Editing a minibinder against a YigZ family protein

The target was a YigZ family protein from a Clostridiales bacterium.

Target sequence: MEFAKTNEIVEKKSKFLGFLLECEDEETIKKALECLKKEHKKANHICWAGRMKSPFFEKAVDDGEPSGTAGRPILGVMQKKDKQNACIFVVRYFGGIKLGAGGLVRAYAKVAADLLQ

Starting binder sequence: DNEEFLELWFMIMIDLLLSLRFESEEEYEEMLKDIAEEAVEEGTDEQVDLGVEMFRERASSESADLYAEFVEAAREERRQ

Co-folded model of the target and the binder:
């Protein structure tokens, strides 16, 4: 699987690995997610958001994070930056220190924003 | 940049607060407090003040007053 860009941030010892996929269909998103699950079997969460223009597609996935704290922040960044025909995945390894809802939103949004620079 | 990102973060947080269902008033207040503490930790005084104003424009006056109280409490704690 070939990603257009990747990054990493660390927040309160948690690692957040970002993956930008440029894509125009849902099947490519499914293949990328399967690839990331195989590569990151010990990850606590693989969260993501995707936007496509034709046909219209928008989805946000929290994958076990508290509702609205992961996928929606990623999608919000994509919307603000007017990024289309793409999916952003964020793989998280828990570092032992809890982030609150505000901290989670910030971390997921920061990974996404850095990818779209 | 940090200025543009923090503004986006506030917009996302406010939208999330307005769309979530909370089981209790205490749960809601804990989330407001957590947001305020994160804002004070990561932003300049000017950016934090902007966030308070954004909250006043979009949320109920009760929620906005409570958020502002949590911001001031977090600022006091940081000075110690």
């Amino acid at each position: 699987m070939e990603f257009a860009k990747t990054n990493e941030i660390v927040e309160k010892k948690s690692k957040f690995l970002g993956f930008l996929l440029e894509c125009e269909d849902e099947e490519t998103i499914k293949k990328a997610l399967e690839c990331l699950k195989k590569e990151h079997k010990k990850a606590n969460h693989i969260c993501w958001a995707g936007r496509m223009k034709s046909p219209f597609f928008e989805k946000a996935v929290d994958d076990g994070e508290p509702s609205g704290t992961a996928g929606r922040p990623i999608l919000g960044v994509m919307q603000k930056k007017d990024k289309q025909n793409a999916c952003i995945f964020v793989v998280r390894y828990f570092g032992g220190i809890k982030l609150g809802a505000g901290g989670l939103v910030r971390a997921y949004a920061k990974v996404a924003a850095d990818l779209l620079q | 940049d940090n200025e543009e990102f923090l503004e986006l973060w506030f917009m996302i947080m406010i939208d999330l607060l307005l769309s979530l269902r909370f089981e209790s008033e205490e749960e809601y207040e804990e989330m407001l407090k957590d947001i305020a503490e994160e804002a004070v930790e990561e932003g300049t005084d000017e950016q934090v003040d902007l966030g308070v104003e954004m909250f006043r424009e979009r949320a109920s006056s009760e929620s906005a007053d409570l958020y502002a109280e949590f911001v001031e409490a977090a600022r006091e704690e940081r000075r110690q």

All structures and binding effects here were model predictions, so experiments might show something different.

The first variant combined E4D and D34T. Binder E4 had grazed target K81, while D34 had hydrogen-bonded to the target backbone at A101 and G102. The binder bearing both was predicted to underperform the starting design, which remained the incumbent, or best design so far. It had no reliable bound pose. Target A101 and G102 begin a helix, where exposed backbone NH groups welcome an oxygen acceptor, so threonine may have met them poorly, though E4D could also have mattered.

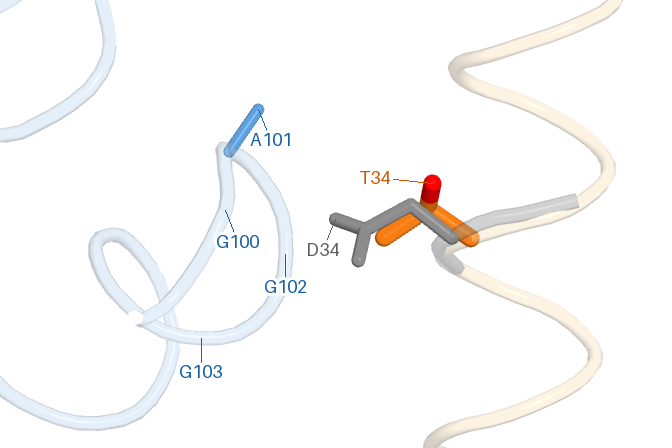
D34T near target G100 to G103, with the old side chain gray, the new one orange and target residues blue. The close-ups each come from a single predicted structure, whose polar contacts are dashed; the discussion ignores those that don't recur across predictions.

Next came D15N and L16E, in the binder's first helix. D15 had formed a salt bridge with target R72, and L16 had rested against target G68. In the model, these edits appeared to leave the binder worse at binding. Its placement became uncertain, plausibly because asparagine lacked the charge for the bridge or because glutamate put a charge against the target's loop.

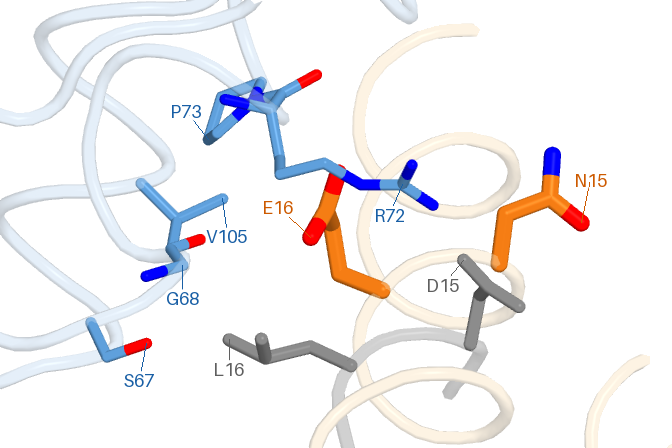
L16E and D15N beside target S67, G68, R72 and P73.

L20M changed a binder loop residue that had brushed target S67, and D34Q replaced the partner of the target's A101 and G102 backbone. Given this pair, the variant was expected to fall short of the incumbent. No dependable complex emerged. Glutamine may have been too long to make aspartate's hydrogen bonds.

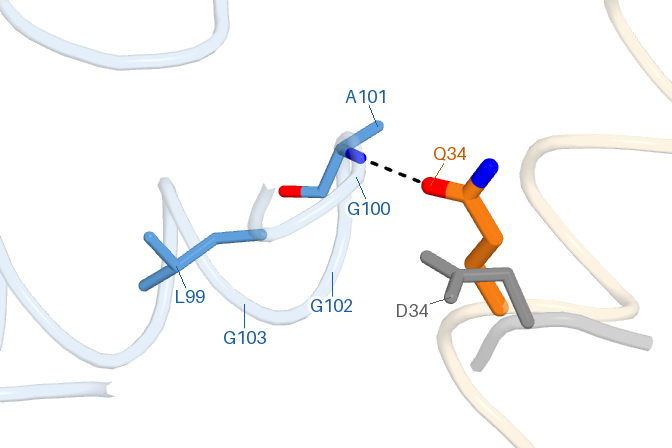
D34Q beside target L99 to G103.

F5L, W9Y and L20F came together. Binder F5 had covered target R106, A109, K110 and A113, W9 had met target G102, V105 and R106, and L20 had skimmed target S67. The resulting binder was predicted to perform like the incumbent and was not kept. Y9 retained tryptophan's partners, L5 reached only A113, and F20 had no lasting contact. Binder L8 gained target G76, while D34 lost its bond to target G102. Apparently neither original aromatic side chain was indispensable.

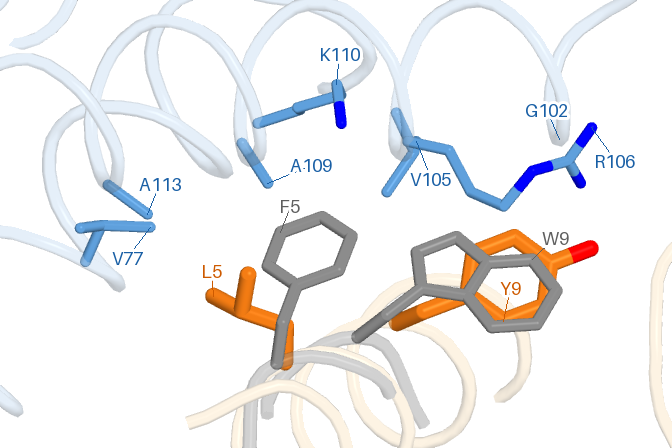
W9Y and F5L against target G102, V105, R106 and A113.

L8F, I12F and M13F lined the first helix with rings. On the target, L8 had touched V77 and K80, I12 had touched P73 and V105, and M13 had touched G102 and V105. Modelled binding came out worse, with no well-defined pose. The added bulk may have held the helix away from the target.

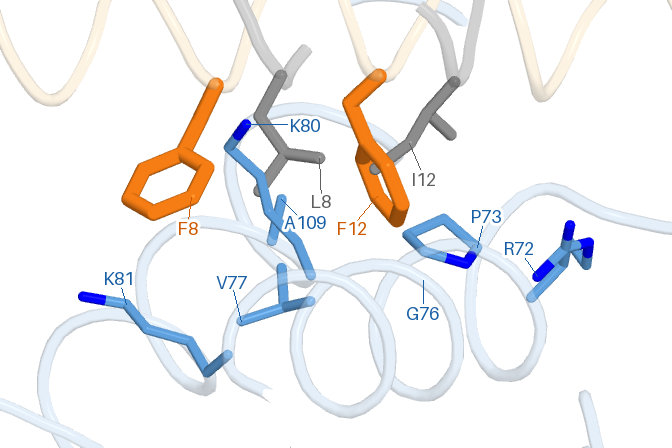
I12F and L8F facing target P73, G76, V77 and K80.

I12V trimmed the side chain on target P73 and V105, while E38L, in the second helix, removed a salt bridge to target R106. This variant was expected to bind less well than the incumbent. It could not be placed reliably, and either reduced packing or the missing charge could have been responsible.

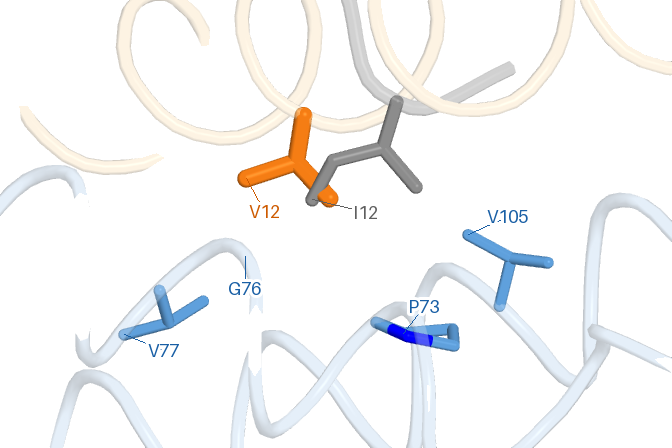
I12V among target P73, G76, V77 and V105.

F5L and W9Y returned, now with L8K. F5 and W9 had lain along the target helix carrying R106, and L8 against target V77 and K80. The binder bearing these edits was predicted to underperform the incumbent and had no trustworthy pose. Since F5L and W9Y had been tolerated earlier, the likely culprit was lysine, a positive charge beside a hydrophobic valine and another lysine.

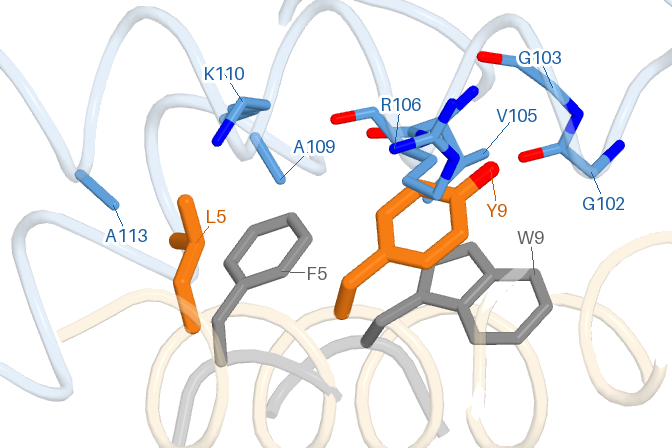
W9Y and F5L, overlaid on the earlier design's pose, near target V105, R106, A109 and A113.

Another variant carried F5I, S19V and D34L. F5 had packed around target A109, S19 had hydrogen-bonded to target R72, and D34 to the target backbone. In the model, the trio appeared to weaken binding. No clear arrangement was found. Valine and leucine side chains cannot hydrogen-bond, which offered one explanation.

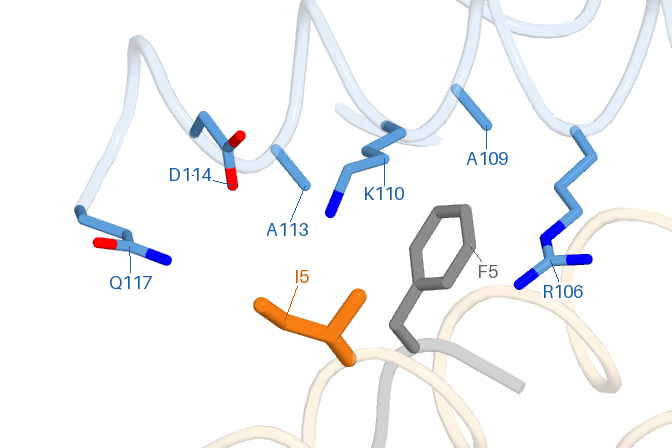
F5I beside target R106, A109, K110 and A113.

D34K then changed only the residue bonded to target A101 and G102. Given this edit, the variant was expected to fall short of the incumbent. The pose was again unresolved. A long, positive side chain with no acceptor probably suited the start of a helix poorly.

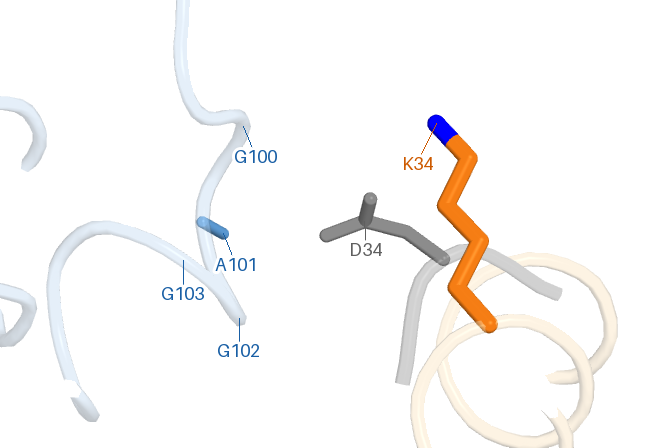
D34K near target G100 to G103.

L8K was paired with E42Q. L8 had leaned on target V77 and K80, and E42 had formed a salt bridge with target R106. This binder was predicted to trail the incumbent and lacked a convincing pose. Both edits made it less negative, probably a drawback against a site rich in lysine and arginine.

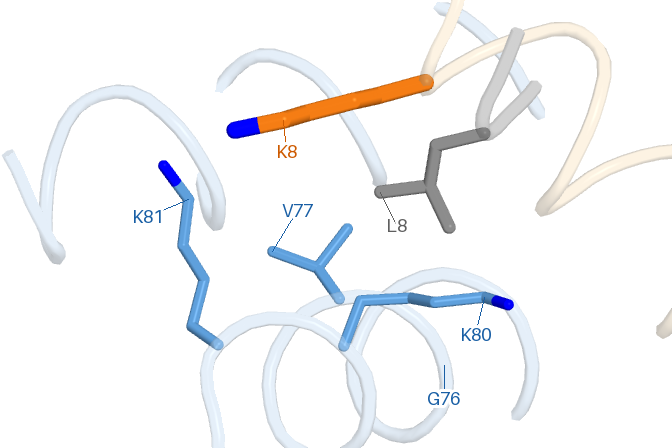
L8K facing target G76, V77, K80 and K81.

E38M alone replaced a glutamate that had packed against target R106 and paired with its charge. Computed binding was worse, with no settled interface. Methionine offered similar reach without the carboxylate, suggesting that a polar group mattered here.

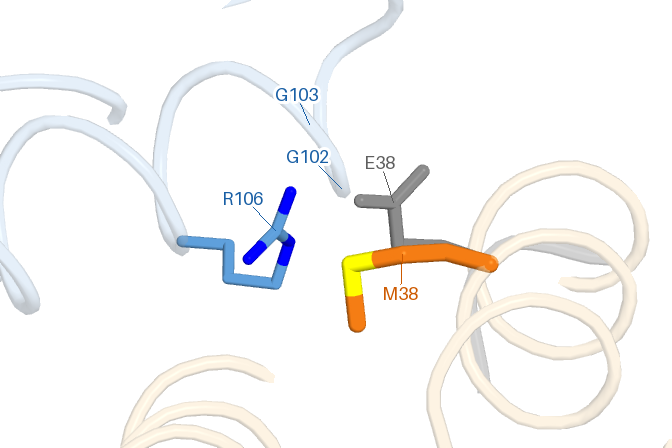
E38M, overlaid on the earlier design's pose, near target G102, G103 and R106.

F5R and W9L replaced the aromatics that had lain along the target helix from G102 to A113. With them, the variant was expected to bind more weakly than the incumbent. Its position was uncertain. Arginine could have been repelled by target R106 and K110, but this variant alone could not separate the edits.

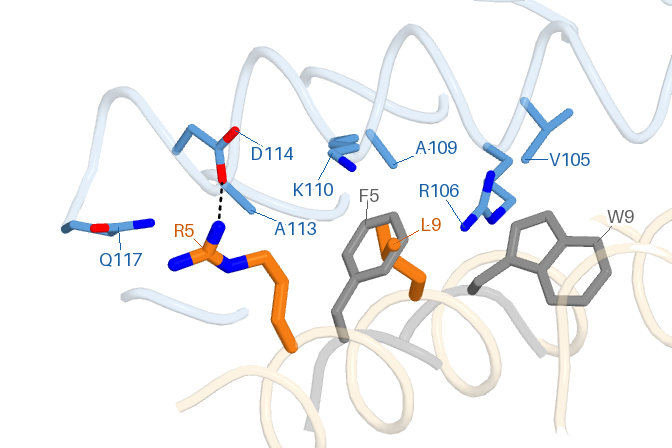
F5R and W9L along target V105, R106, K110 and A113.

L16M swapped the leucine resting on target G68. The binder bearing it was predicted to perform like the incumbent, which stayed. M16 kept G68 and added target V105, while binder L20 reached G68 and binder E38 reached target G102. Another hydrophobic side chain seemed acceptable, although the extra contacts brought no clear benefit.

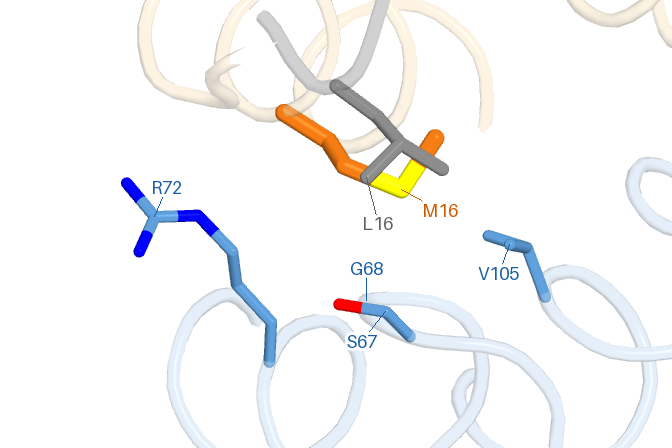
L16M beside target S67, G68, R72 and V105.

F5D, L16N and M31E put polar groups where the binder had packed around target A109, G68 and A101, respectively. In the model, they appeared to leave it a poorer binder. No credible pose remained, perhaps because these groups were costly to strip of water and bury.

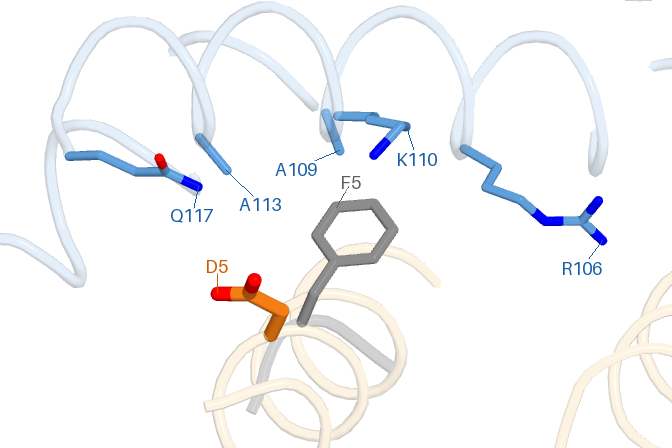
F5D near target R106, A109, K110 and A113.

W9L was then made alone, replacing the tryptophan on target G102, V105 and R106. The variant was expected to surpass the incumbent by a wide margin and took its place. L9 kept V105 and R106. Binder I12 gained target V77, D34 packed against target A101, and E38 against target G102, while M13 lost its contacts and D34 its bond to G102. The smaller residue may have let both helices settle more snugly, which the still bulky tyrosine perhaps could not. This also pointed to F5R as the trouble in the earlier pair.

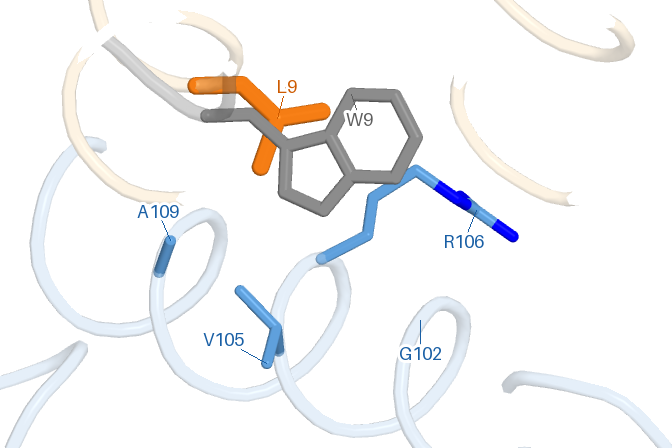
W9L against target G102, V105, R106 and A109.

On that background came I12L, L16F and E38T. I12 had by then been touching target P73, G76 and V77, and L16 target G68 and R72. E38 had packed against target G102 and G103, bonded to the G103 backbone and bridged to R106. The new binder was predicted to outperform the incumbent greatly, and all three edits were carried forward.

F16 spread over target G68, T69, A101 and V105, L12 kept P73 and G76, and T38 kept only G102. Binder D34 regained its G102 bond and met target G100, while binder M11 left target K80. The ring plausibly filled space beside the glycine loop, though no edit was isolated. The salt bridge at binder position 38 proved dispensable here, so small, polar threonine may have fitted where leucine and methionine had not.

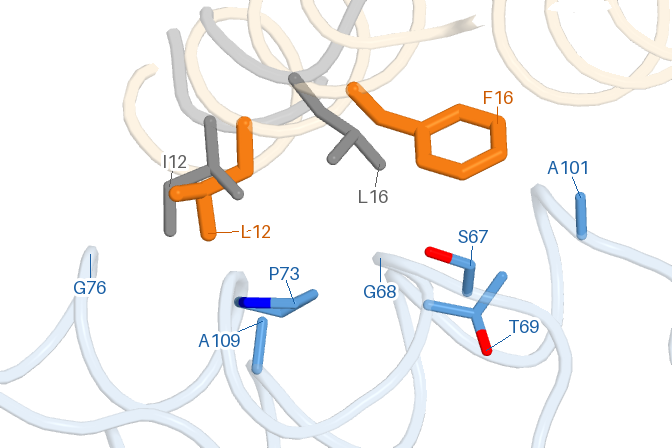
I12L and L16F among target G68, T69, P73, G76 and A101.

L12F, D34N and E42R followed. L12 had sat on target P73 and G76, D34 had engaged target G100 to G102, and E42 had paired with target R106. Modelled binding was far worse, and the edits were dropped. There was no reliable pose. Phenylalanine may again have crowded position 12, asparagine removed a charge, and arginine likely repelled R106.

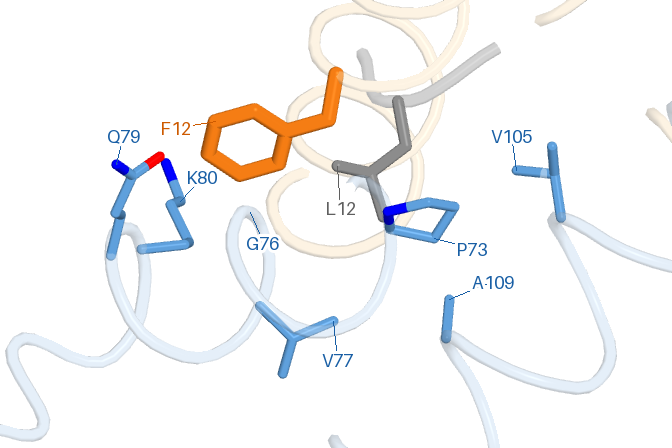
L12F, overlaid on the earlier design's pose, near target P73, G76, V77 and V105.

D34S came with S63N. D34 had packed against target G100 and bonded to the A101 and G102 backbone, whereas S63, in the binder's fourth helix, had no persistent target contact. Given both, the variant was expected to surpass the incumbent, and it replaced it. S34 kept the backbone bonds, T38 gained one to target G103, and N63 stayed out of the interface. Serine, compact and unbranched unlike the other replacements at 34, may have allowed a closer approach, although S63N could have contributed indirectly.

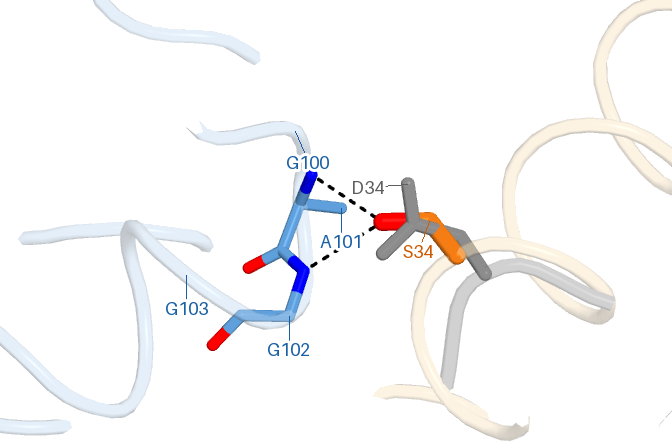
D34S beside target G100 to G103.

S19N altered a binder serine that no longer touched the target consistently. The binder bearing it was predicted to match the incumbent and was not adopted. N19 only grazed target R72, and binder F5 slipped off target R106. Position 19 seemed peripheral by this stage.

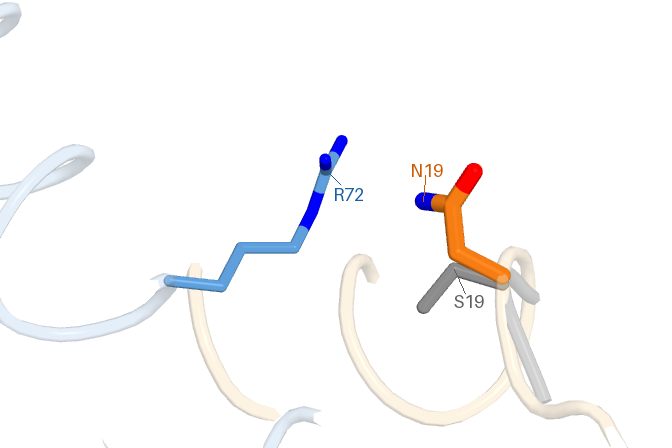
S19N near target R72.

The best design overall carried W9L, I12L, L16F, D34S, E38T and S63N. It had a confidently modelled interface and was predicted to bind far better than the start.

Final binder sequence: DNEEFLELLFMLMIDFLLSLRFESEEEYEEMLKSIAETAVEEGTDEQVDLGVEMFRERASSENADLYAEFVEAAREERRQ

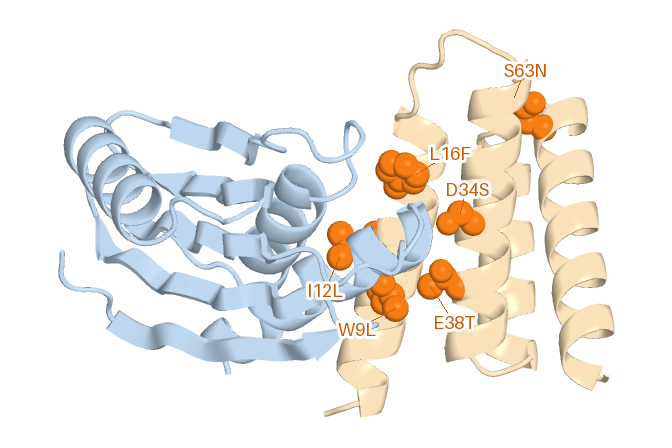
The final complex, with the target pale blue, the binder pale orange and side chains changed from the start as orange spheres.

For this target, the predictions favored a hydrophobic first helix with carefully sized side chains: F5 around target A109 and A113, L8 on target V77 and K80, L9 on target V105 and R106, L12 on target G76, and F16 between the target's G68 loop and V105. On the second helix, they favored small hydroxyl residues, S34 and T38, bonding to the target backbone from A101 to G103. Binder acids E4, D15 and E42 completed the interface, pairing with target K81, R72 and R106, respectively.

The predictions disfavored tryptophan at binder position 9, lysine at 34 and methionine at 38, each supported by a single edit. Less certainly, since those edits came in groups, they argued against positive charges at 5, 8 and 42, phenylalanine at 12, and polar residues at 16.